The target is an Lrp/AsnC family transcriptional regulator from Pseudomonadota, or possibly one domain of it.

Target sequence: MELDRFDRQLLHLVQQDSAQTAERLAEQVPLSPSAIQRRLKKLRENGVILRDTAIVDPAAAGRPTLYLVSLEVETERPELQKPLHQWLAAEECIQQAFYVTGQADYRLIVSAPDTQTFDAIMERLVRDNPHVKRFSTNVALKIIKQSLALPLL

Starting binder: SALRLMFERFDSAAEAKEWLRRRFGGSADAEELVREIRDPAAGVFVSVSLAERPDYVLVSVFNFRRPPDARSERDYVLFEQEAIRLPRDALPAS

Backbone model:
């Protein structure tokens, strides 16, 4: 699906605030509210807009700490890699997981309320994935920016 | 199948390294997870976790340091965590 200029303007705006009405968006994009509604519906149906979600304050949820993990594995054989990817995708405490280039094989962003819970999460990861060899972790002292927004303009 | 957990705190890198050296029969693999603080004025403590299973032990080391404006140990910051999976025979029977 190709995105035209108006699609890109709408996506830019809804990434900042997805609760905006078509009427508010029409103040910023030269389309009627009904045209905006149709375009956004199509963007959702075609999977360009994946989902709408709320961003929760980590401190208010009792989870102020993010653990930035570099994970190393001994082998990248598909029969071991696929279960690891499924494990990472299913673990609710892992906010993001990336198969990366460089010296580490994966980078993870882990939410845990304390170091003991973090340690338990990682022990389960190693238990269930025997080719995991080593990992190193830094703690995010402050969240300066945490955004999924893409530069579309 | 059975998981055995042990958790220890040390008030210095040297104590943590020596404890790990003794437990791993003089091998350096585990003690090298302990980071030394370059600023000697900074307080430090180290937490060590051993997660033992029949075929492996997971050694996890949490290195904490005192930031310059800390008022209590609650202000200490996790500087770095390091972990390695070792064969179970790296941990001799006690």
């Amino acid at each position: 699906m190709e995105l035209d200029r108006f699609d890109r303007q709408l996506l830019h705006l809804v990434q900042q605030d997805s609760a905006q009405t078509a009427e508010r968006l029409a103040e910023q994009v030269p389309l009627s509210p009904s045209a905006i509604q149709r375009r956004l519906k199509k963007l959702r149906e075609n999977g360009v807009i994946l989902r709408d979600t709320a961003i929760v304050d980590p401190a208010a949820a009792g989870r102020p700490t993010l653990y930035l993990v570099s994970l190393e594995v001994e082998t990248e054989r598909p029969e071991l890699q696929k279960p690891l990817h499924q494990w990472l995708a299913a673990e609710e405490c892992i906010q993001q997981a990336f198969y990366v280039t460089g010296q580490a094989d994966y980078r993870l962003i882990v939410s845990a309320p304390d170091t003991q819970t973090f340690d338990a999460i990682m022990e389960r990861l190693v238990r269930d994935n025997p080719h995991v060899k080593r990992f190193s972790t830094n703690v995010a002292l402050k969240i300066i920016k945490q955004s999924l927004a893409l530069p579309l303009l | 199948s059975a998981l055995r957990l042990m958790f220890e705190r040390f008030d210095s890198a040297a104590e943590a390294k020596e404890w790990l050296r003794r437990r791993f029969g003089g091998s350096a693999d585990a003690e090298e997870l302990v980071r030394e603080i370059r600023d000697p004025a900074a307080g430090v403590f180290v937490s060590v976790s051993l997660a033992e299973r029949p075929d492996y032990v997971l050694v996890s080391v949490f290195n904490f340091r005192r930031p310059p404006d800390a008022r209590s140990e609650r202000d200490y910051v996790l500087f770095e965590q390091e972990a390695i999976r070792l064969p179970r025979d790296a941990l001799p029977a006690s």

All structures and outcomes here come from computation, and none was measured.

## Step 1: Positions 62 and 79

Would you expect Phe62→Tyr/Phe79→Val to push the binder's predicted affinity up or down?

Result: Up, making this the running best. On binder strand 3, Phe62 rested against target Thr115 and Asp119. Tyrosine gives up Thr115, but its hydroxyl allows a hydrogen bond to Asp119. On strand 4, Phe79 only grazed target Asn138, whereas valine forms a backbone hydrogen bond with target Val139. Either new bond could contribute.

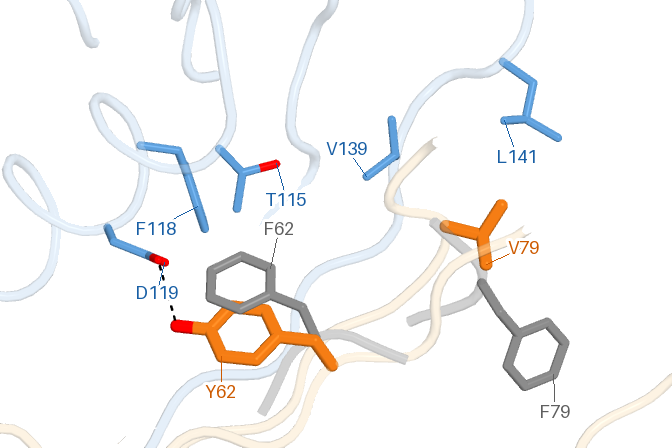
Phe62→Tyr/Phe79→Val by target Asp119 and Val139, with old side chains gray, new ones orange and target residues blue. Here and below, any dashes link polar atoms that lie close in one sampled model; only those that persist from model to model count as bonds in the text.

## Step 2: Positions 53 and 65

Briefly: Arg53→Ser/Arg65→Trp and predicted binding?

Result: No real effect, so the running best stands. Serine on binder strand 2 loses arginine's salt bridge to target Glu123, but also its proximity to the like-charged target Arg127, and these may cancel. Arg65 on strand 3 hardly reached the target, and tryptophan finds no lasting contact.

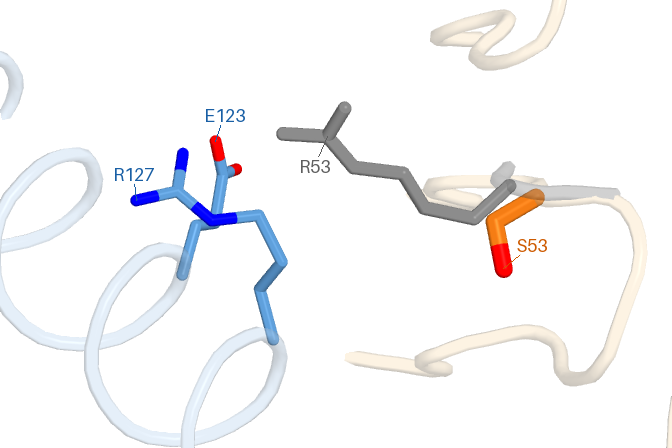
Arg53→Ser with target Glu123 and Arg127.

## Step 3: Positions 83 and 85

Does Ala83→Ile/Arg85→Met strengthen modelled binding to the target?

Result: No, it gets far weaker, and the pair is dropped. On binder strand 4, Ala83 and Arg85 paired backbones with target Phe135 and Lys133, and Arg85 also hydrogen-bonded to the backbone of target Pro130. Isoleucine may crowd the pairing, and methionine cannot donate side-chain hydrogen bonds. The variant has no reliable placement, so both explanations are tentative.

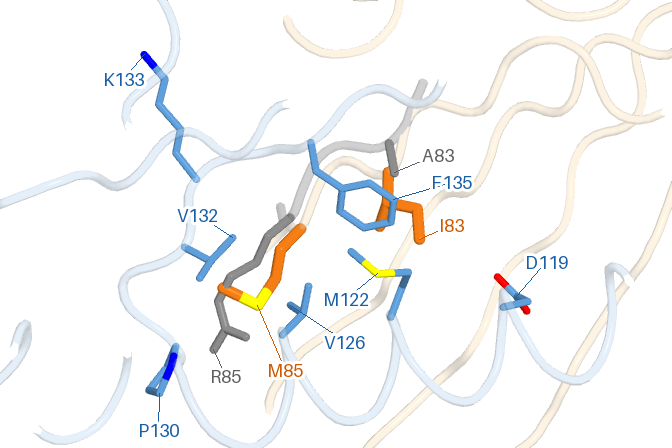
Ala83→Ile/Arg85→Met with target Val126, Pro130, Lys133 and Phe135.

## Step 4: Positions 53 and 82

Is Arg53→Pro/Glu82→Leu predicted to gain affinity?

Result: No, it is about unchanged, and neither is kept. Like serine, proline gives up the contacts of binder Arg53. On strand 4, leucine still touches target Ser136 but cannot hydrogen-bond as Glu82 did. New salt bridges from binder Asp29 and Glu32 to target Lys133 may compensate.

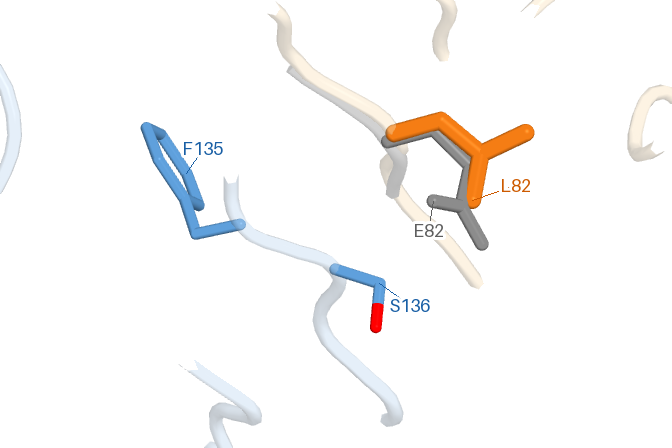
Glu82→Leu with target Phe135 and Ser136.

## Step 5: Positions 36 and 51

Does Glu36→Arg/Ala51→Leu leave predicted binding unchanged?

Result: No, it goes up, and both join the running best. On binder helix 2, the charge reversal trades a salt bridge with target Arg134 for one with target Glu72, despite leaving Arg36 near Arg134. On strand 2, leucine packs against target Glu123, which alanine scarcely reached. Binder Asp29 also engages target Lys133, so the gain has several possible sources.

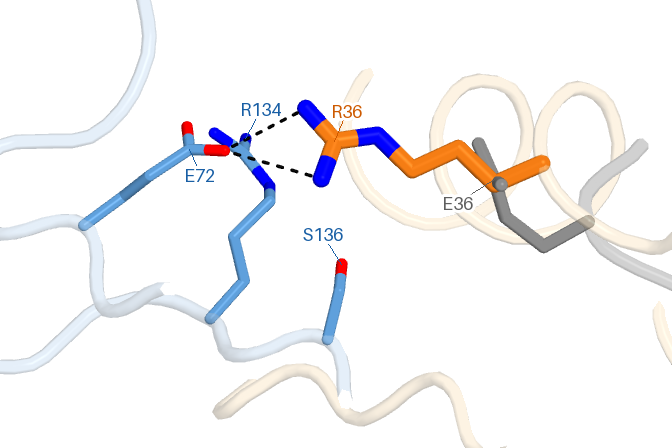
Glu36→Arg with target Glu72 and Arg134.

## Step 6: Positions 39 and 78

Which way do you think Asp39→Ala/Leu78→Ala moves predicted affinity?

Result: Neither way, it seems, so the running best stays. Binder loop position 39 has no lasting target contact in either form. On strand 4, alanine loses most of leucine's packing against target Val139, suggesting that bulk there is dispensable.

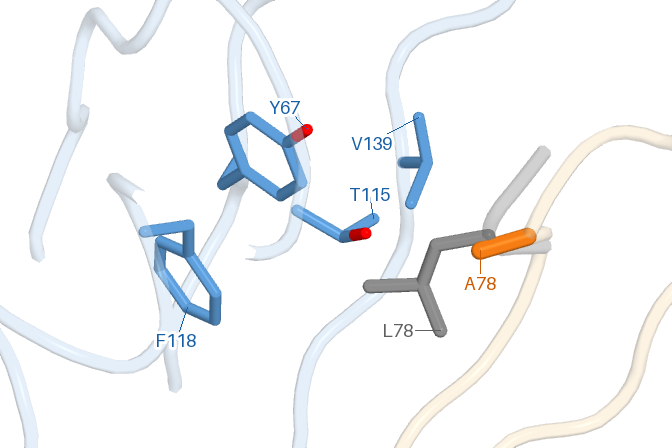
Leu78→Ala with target Thr115 and Val139.

## Step 7: Positions 2 and 83

In short: Ala2→Leu/Ala83→Gly and modelled binding?

Result: Essentially no effect, and neither carries forward. Binder position 2, in a loop, stays clear of the target. Glycine loses alanine's packing against target Phe135 but retains the backbone hydrogen bond, which probably matters more.

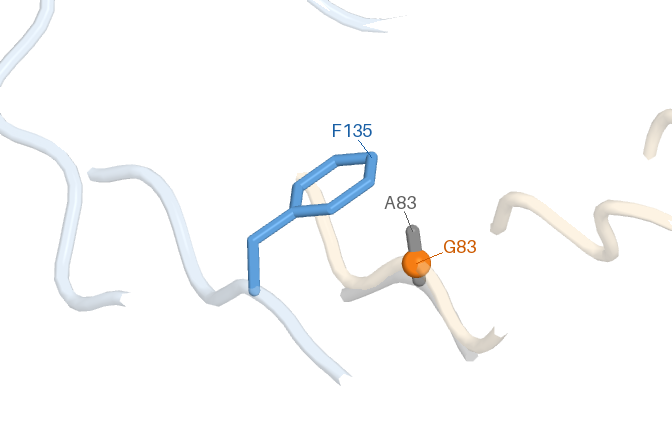
Ala83→Gly with target Phe135.

## Step 8: Positions 62 and 78

Is Tyr62→Leu/Leu78→Ser expected to strengthen binding?

Result: No, predicted binding gets far weaker, and both are discarded. Binder Leu62 loses tyrosine's hydrogen bond and packing with target Asp119, while Ser78 only brushes target Thr115 and Val139. Since alanine was tolerated at 78, lost bulk there is an unlikely sole cause. Serine's polarity or the combined losses may be responsible.

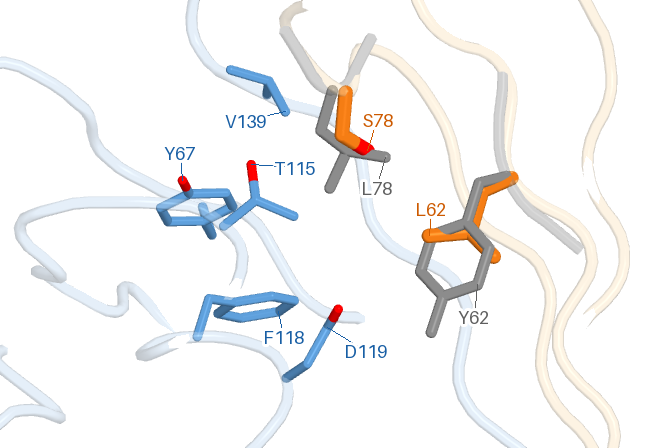
Tyr62→Leu/Leu78→Ser with target Thr115, Asp119 and Val139.

## Step 9: Positions 62 and 78 again

Does Tyr62→Glu/Leu78→Thr count as a gain in computed affinity?

Result: No, it reduces affinity in the model, so the running best holds. Binder Thr78 preserves packing against target Val139. Glu62, however, replaces a hydrogen bond with a negative charge beside target Asp119, making repulsion a plausible cause.

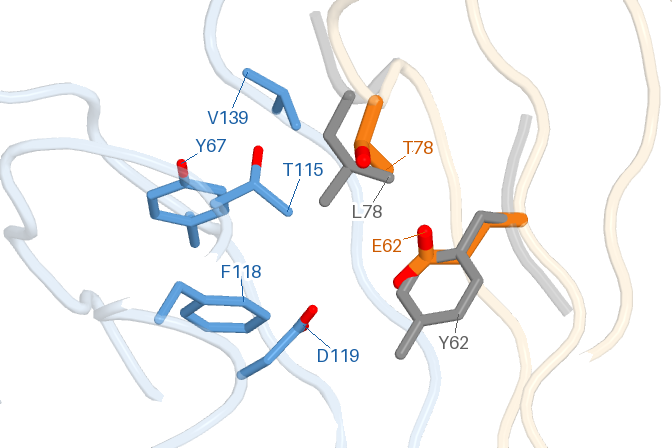
Tyr62→Glu/Leu78→Thr with target Asp119 and Val139.

## Step 10: Positions 29 and 51

Does predicted binding stay the same with Asp29→Ile/Leu51→Ala?

Result: No, it falls sharply, and the pair is set aside. On binder helix 2, Asp29 formed salt bridges with target Lys133 and Arg134, and uncharged isoleucine holds neither. Ala51 gives up leucine's packing against target Glu123. Both losses could matter.

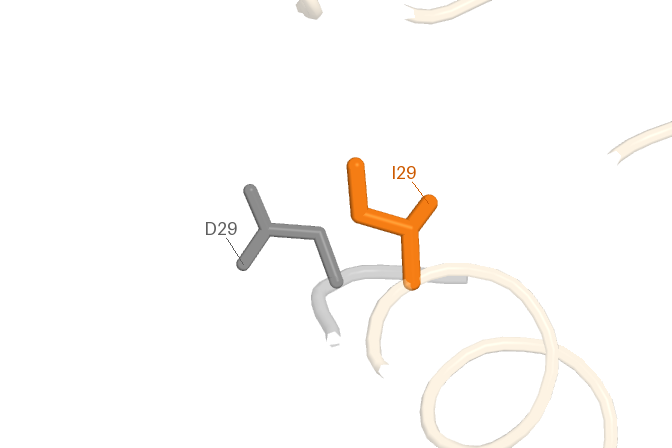
Asp29→Ile, with the old binder laid onto the new pose and no target residue close enough to draw.

## Step 11: Positions 62 and 80

What is your guess: does Tyr62→Asn/Glu80→Gln raise or lower predicted affinity?

Result: Apparently neither, so nothing is adopted. Binder position 80, on strand 4, just skims target Thr137 and Asn138 either way. Asn62 loses contact with target Asp119, but binder Gln81 gains a hydrogen bond to it, perhaps compensating. Losing tyrosine's bond therefore cannot by itself explain steps 8 and 9.

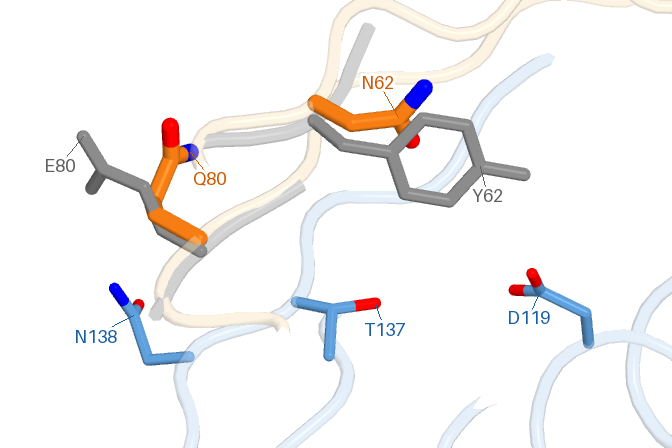
Tyr62→Asn/Glu80→Gln with target Asp119, Thr137 and Asn138.

## Step 12: Positions 84 and 85

Briefly: Ile84→Arg/Arg85→His and expected binding?

Result: The pair severely impairs predicted binding and is dropped. On binder strand 4, Ile84 lay against target Lys133 and Arg134, which could repel an arginine. Histidine may be too short to reach the backbones of target Val126 and Pro130 as Arg85 did. The variant cannot be placed with confidence, so these remain inferences.

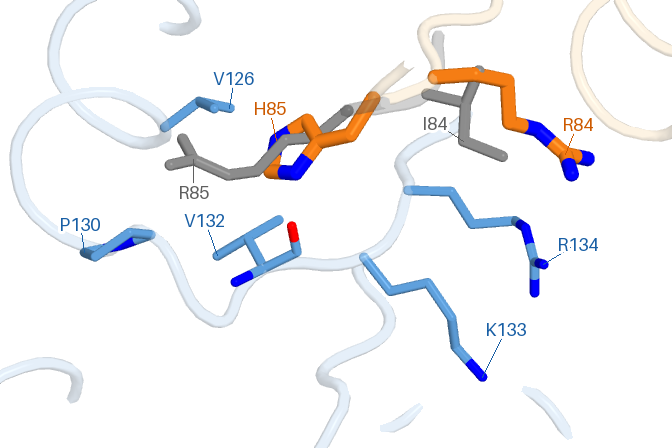
Ile84→Arg/Arg85→His with target Val126, Pro130, Lys133 and Arg134.

## Step 13: Positions 80 and 84

Does Glu80→His/Ile84→Val strengthen binding in the model?

Result: Yes, and this becomes the running best. Where glutamate made only glancing contact, binder His80 hydrogen-bonds to target Asn138 and the backbone of target Thr137. The smaller Val84 keeps isoleucine's packing against target Lys133 and Arg134. Histidine's bonds are an appealing explanation, though neither replacement is tested alone.

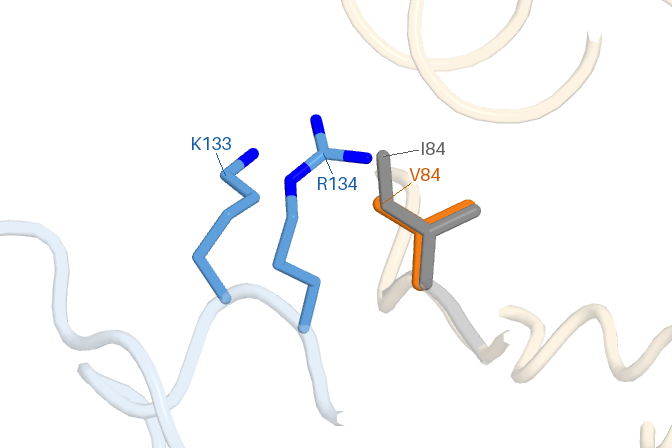
Ile84→Val with target Lys133 and Arg134.

## Step 14: Positions 33 and 81

Is Leu33→Ile/Gln81→Arg a gain-of-affinity pair in the prediction?

Result: No, predicted affinity drops, and neither is retained. On binder strand 4, Arg81 gains salt bridges to target Asp119 and Glu123 but loses glutamine's side-chain hydrogen bond and packing with target Thr137. On helix 2, Ile33 loses leucine's faint contact with target Arg134, and binder Asp29 loses its bridge to that residue. These losses seem to outweigh the new bridges.

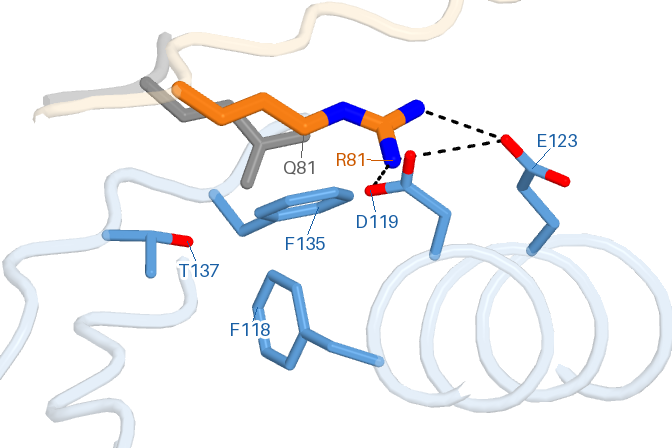
Gln81→Arg with target Asp119, Glu123 and Thr137.

## Step 15: Positions 62 and 85

Does Tyr62→Lys/Arg85→Gln leave modelled binding unchanged?

Result: No, it goes down, so the running best remains. Binder Lys62 trades tyrosine's hydrogen bond and packing for a salt bridge with target Asp119. Gln85 still hydrogen-bonds to target Pro130 and Lys133, but loses arginine's packing and its bond to the backbone of target Val126. The shorter reach may be the cost, though lysine could share the blame.

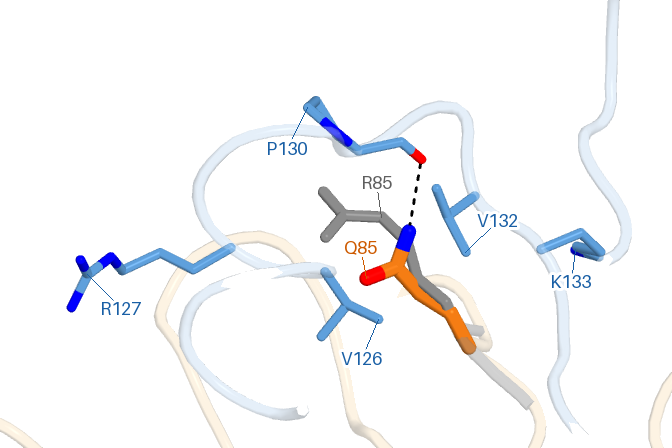
Arg85→Gln with target Val126, Pro130 and Lys133.

## What the predictions favor

The best design overall comes from step 13 and carries Glu36→Arg/Ala51→Leu/Phe62→Tyr/Phe79→Val/Glu80→His/Ile84→Val. Its interface is confidently modelled, and its predicted binding far exceeds that of the starting binder.

Final binder: SALRLMFERFDSAAEAKEWLRRRFGGSADAEELVRRIRDPAAGVFVSVSLLERPDYVLVSVYNFRRPPDARSERDYVLVHQEAVRLPRDALPAS

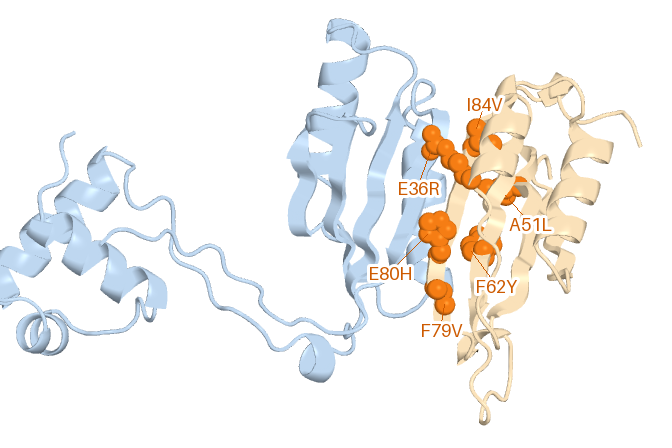
The final complex, with the target pale blue, the binder pale orange and side chains that differ from the start as orange spheres.

The predictions favor pairing binder strand 4 with the target strand from Lys133 to Val139. Along the binder strand, they prefer hydrogen-bonding side chains at 80 and 81 (histidine and glutamine), a small residue at 83, a nonpolar one at 84, and arginine at 85 to reach the backbones of target Val126 and Pro130.

Around that strand, the favored binder places Tyr62 at target Asp119, Leu51 against target Glu123, and Tyr56 and Leu58 against target Val126. Binder Asp29 complements target Lys133 and Arg134, while binder Arg36 pairs with target Glu72.

The models suggest avoiding negative charge at binder position 62, positive charge at 84, bulk at 83, and the loss of Asp29 or Arg85. Extra salt bridges are no guarantee of better predicted binding. Because every step changes two residues, these preferences are inferred from pairs.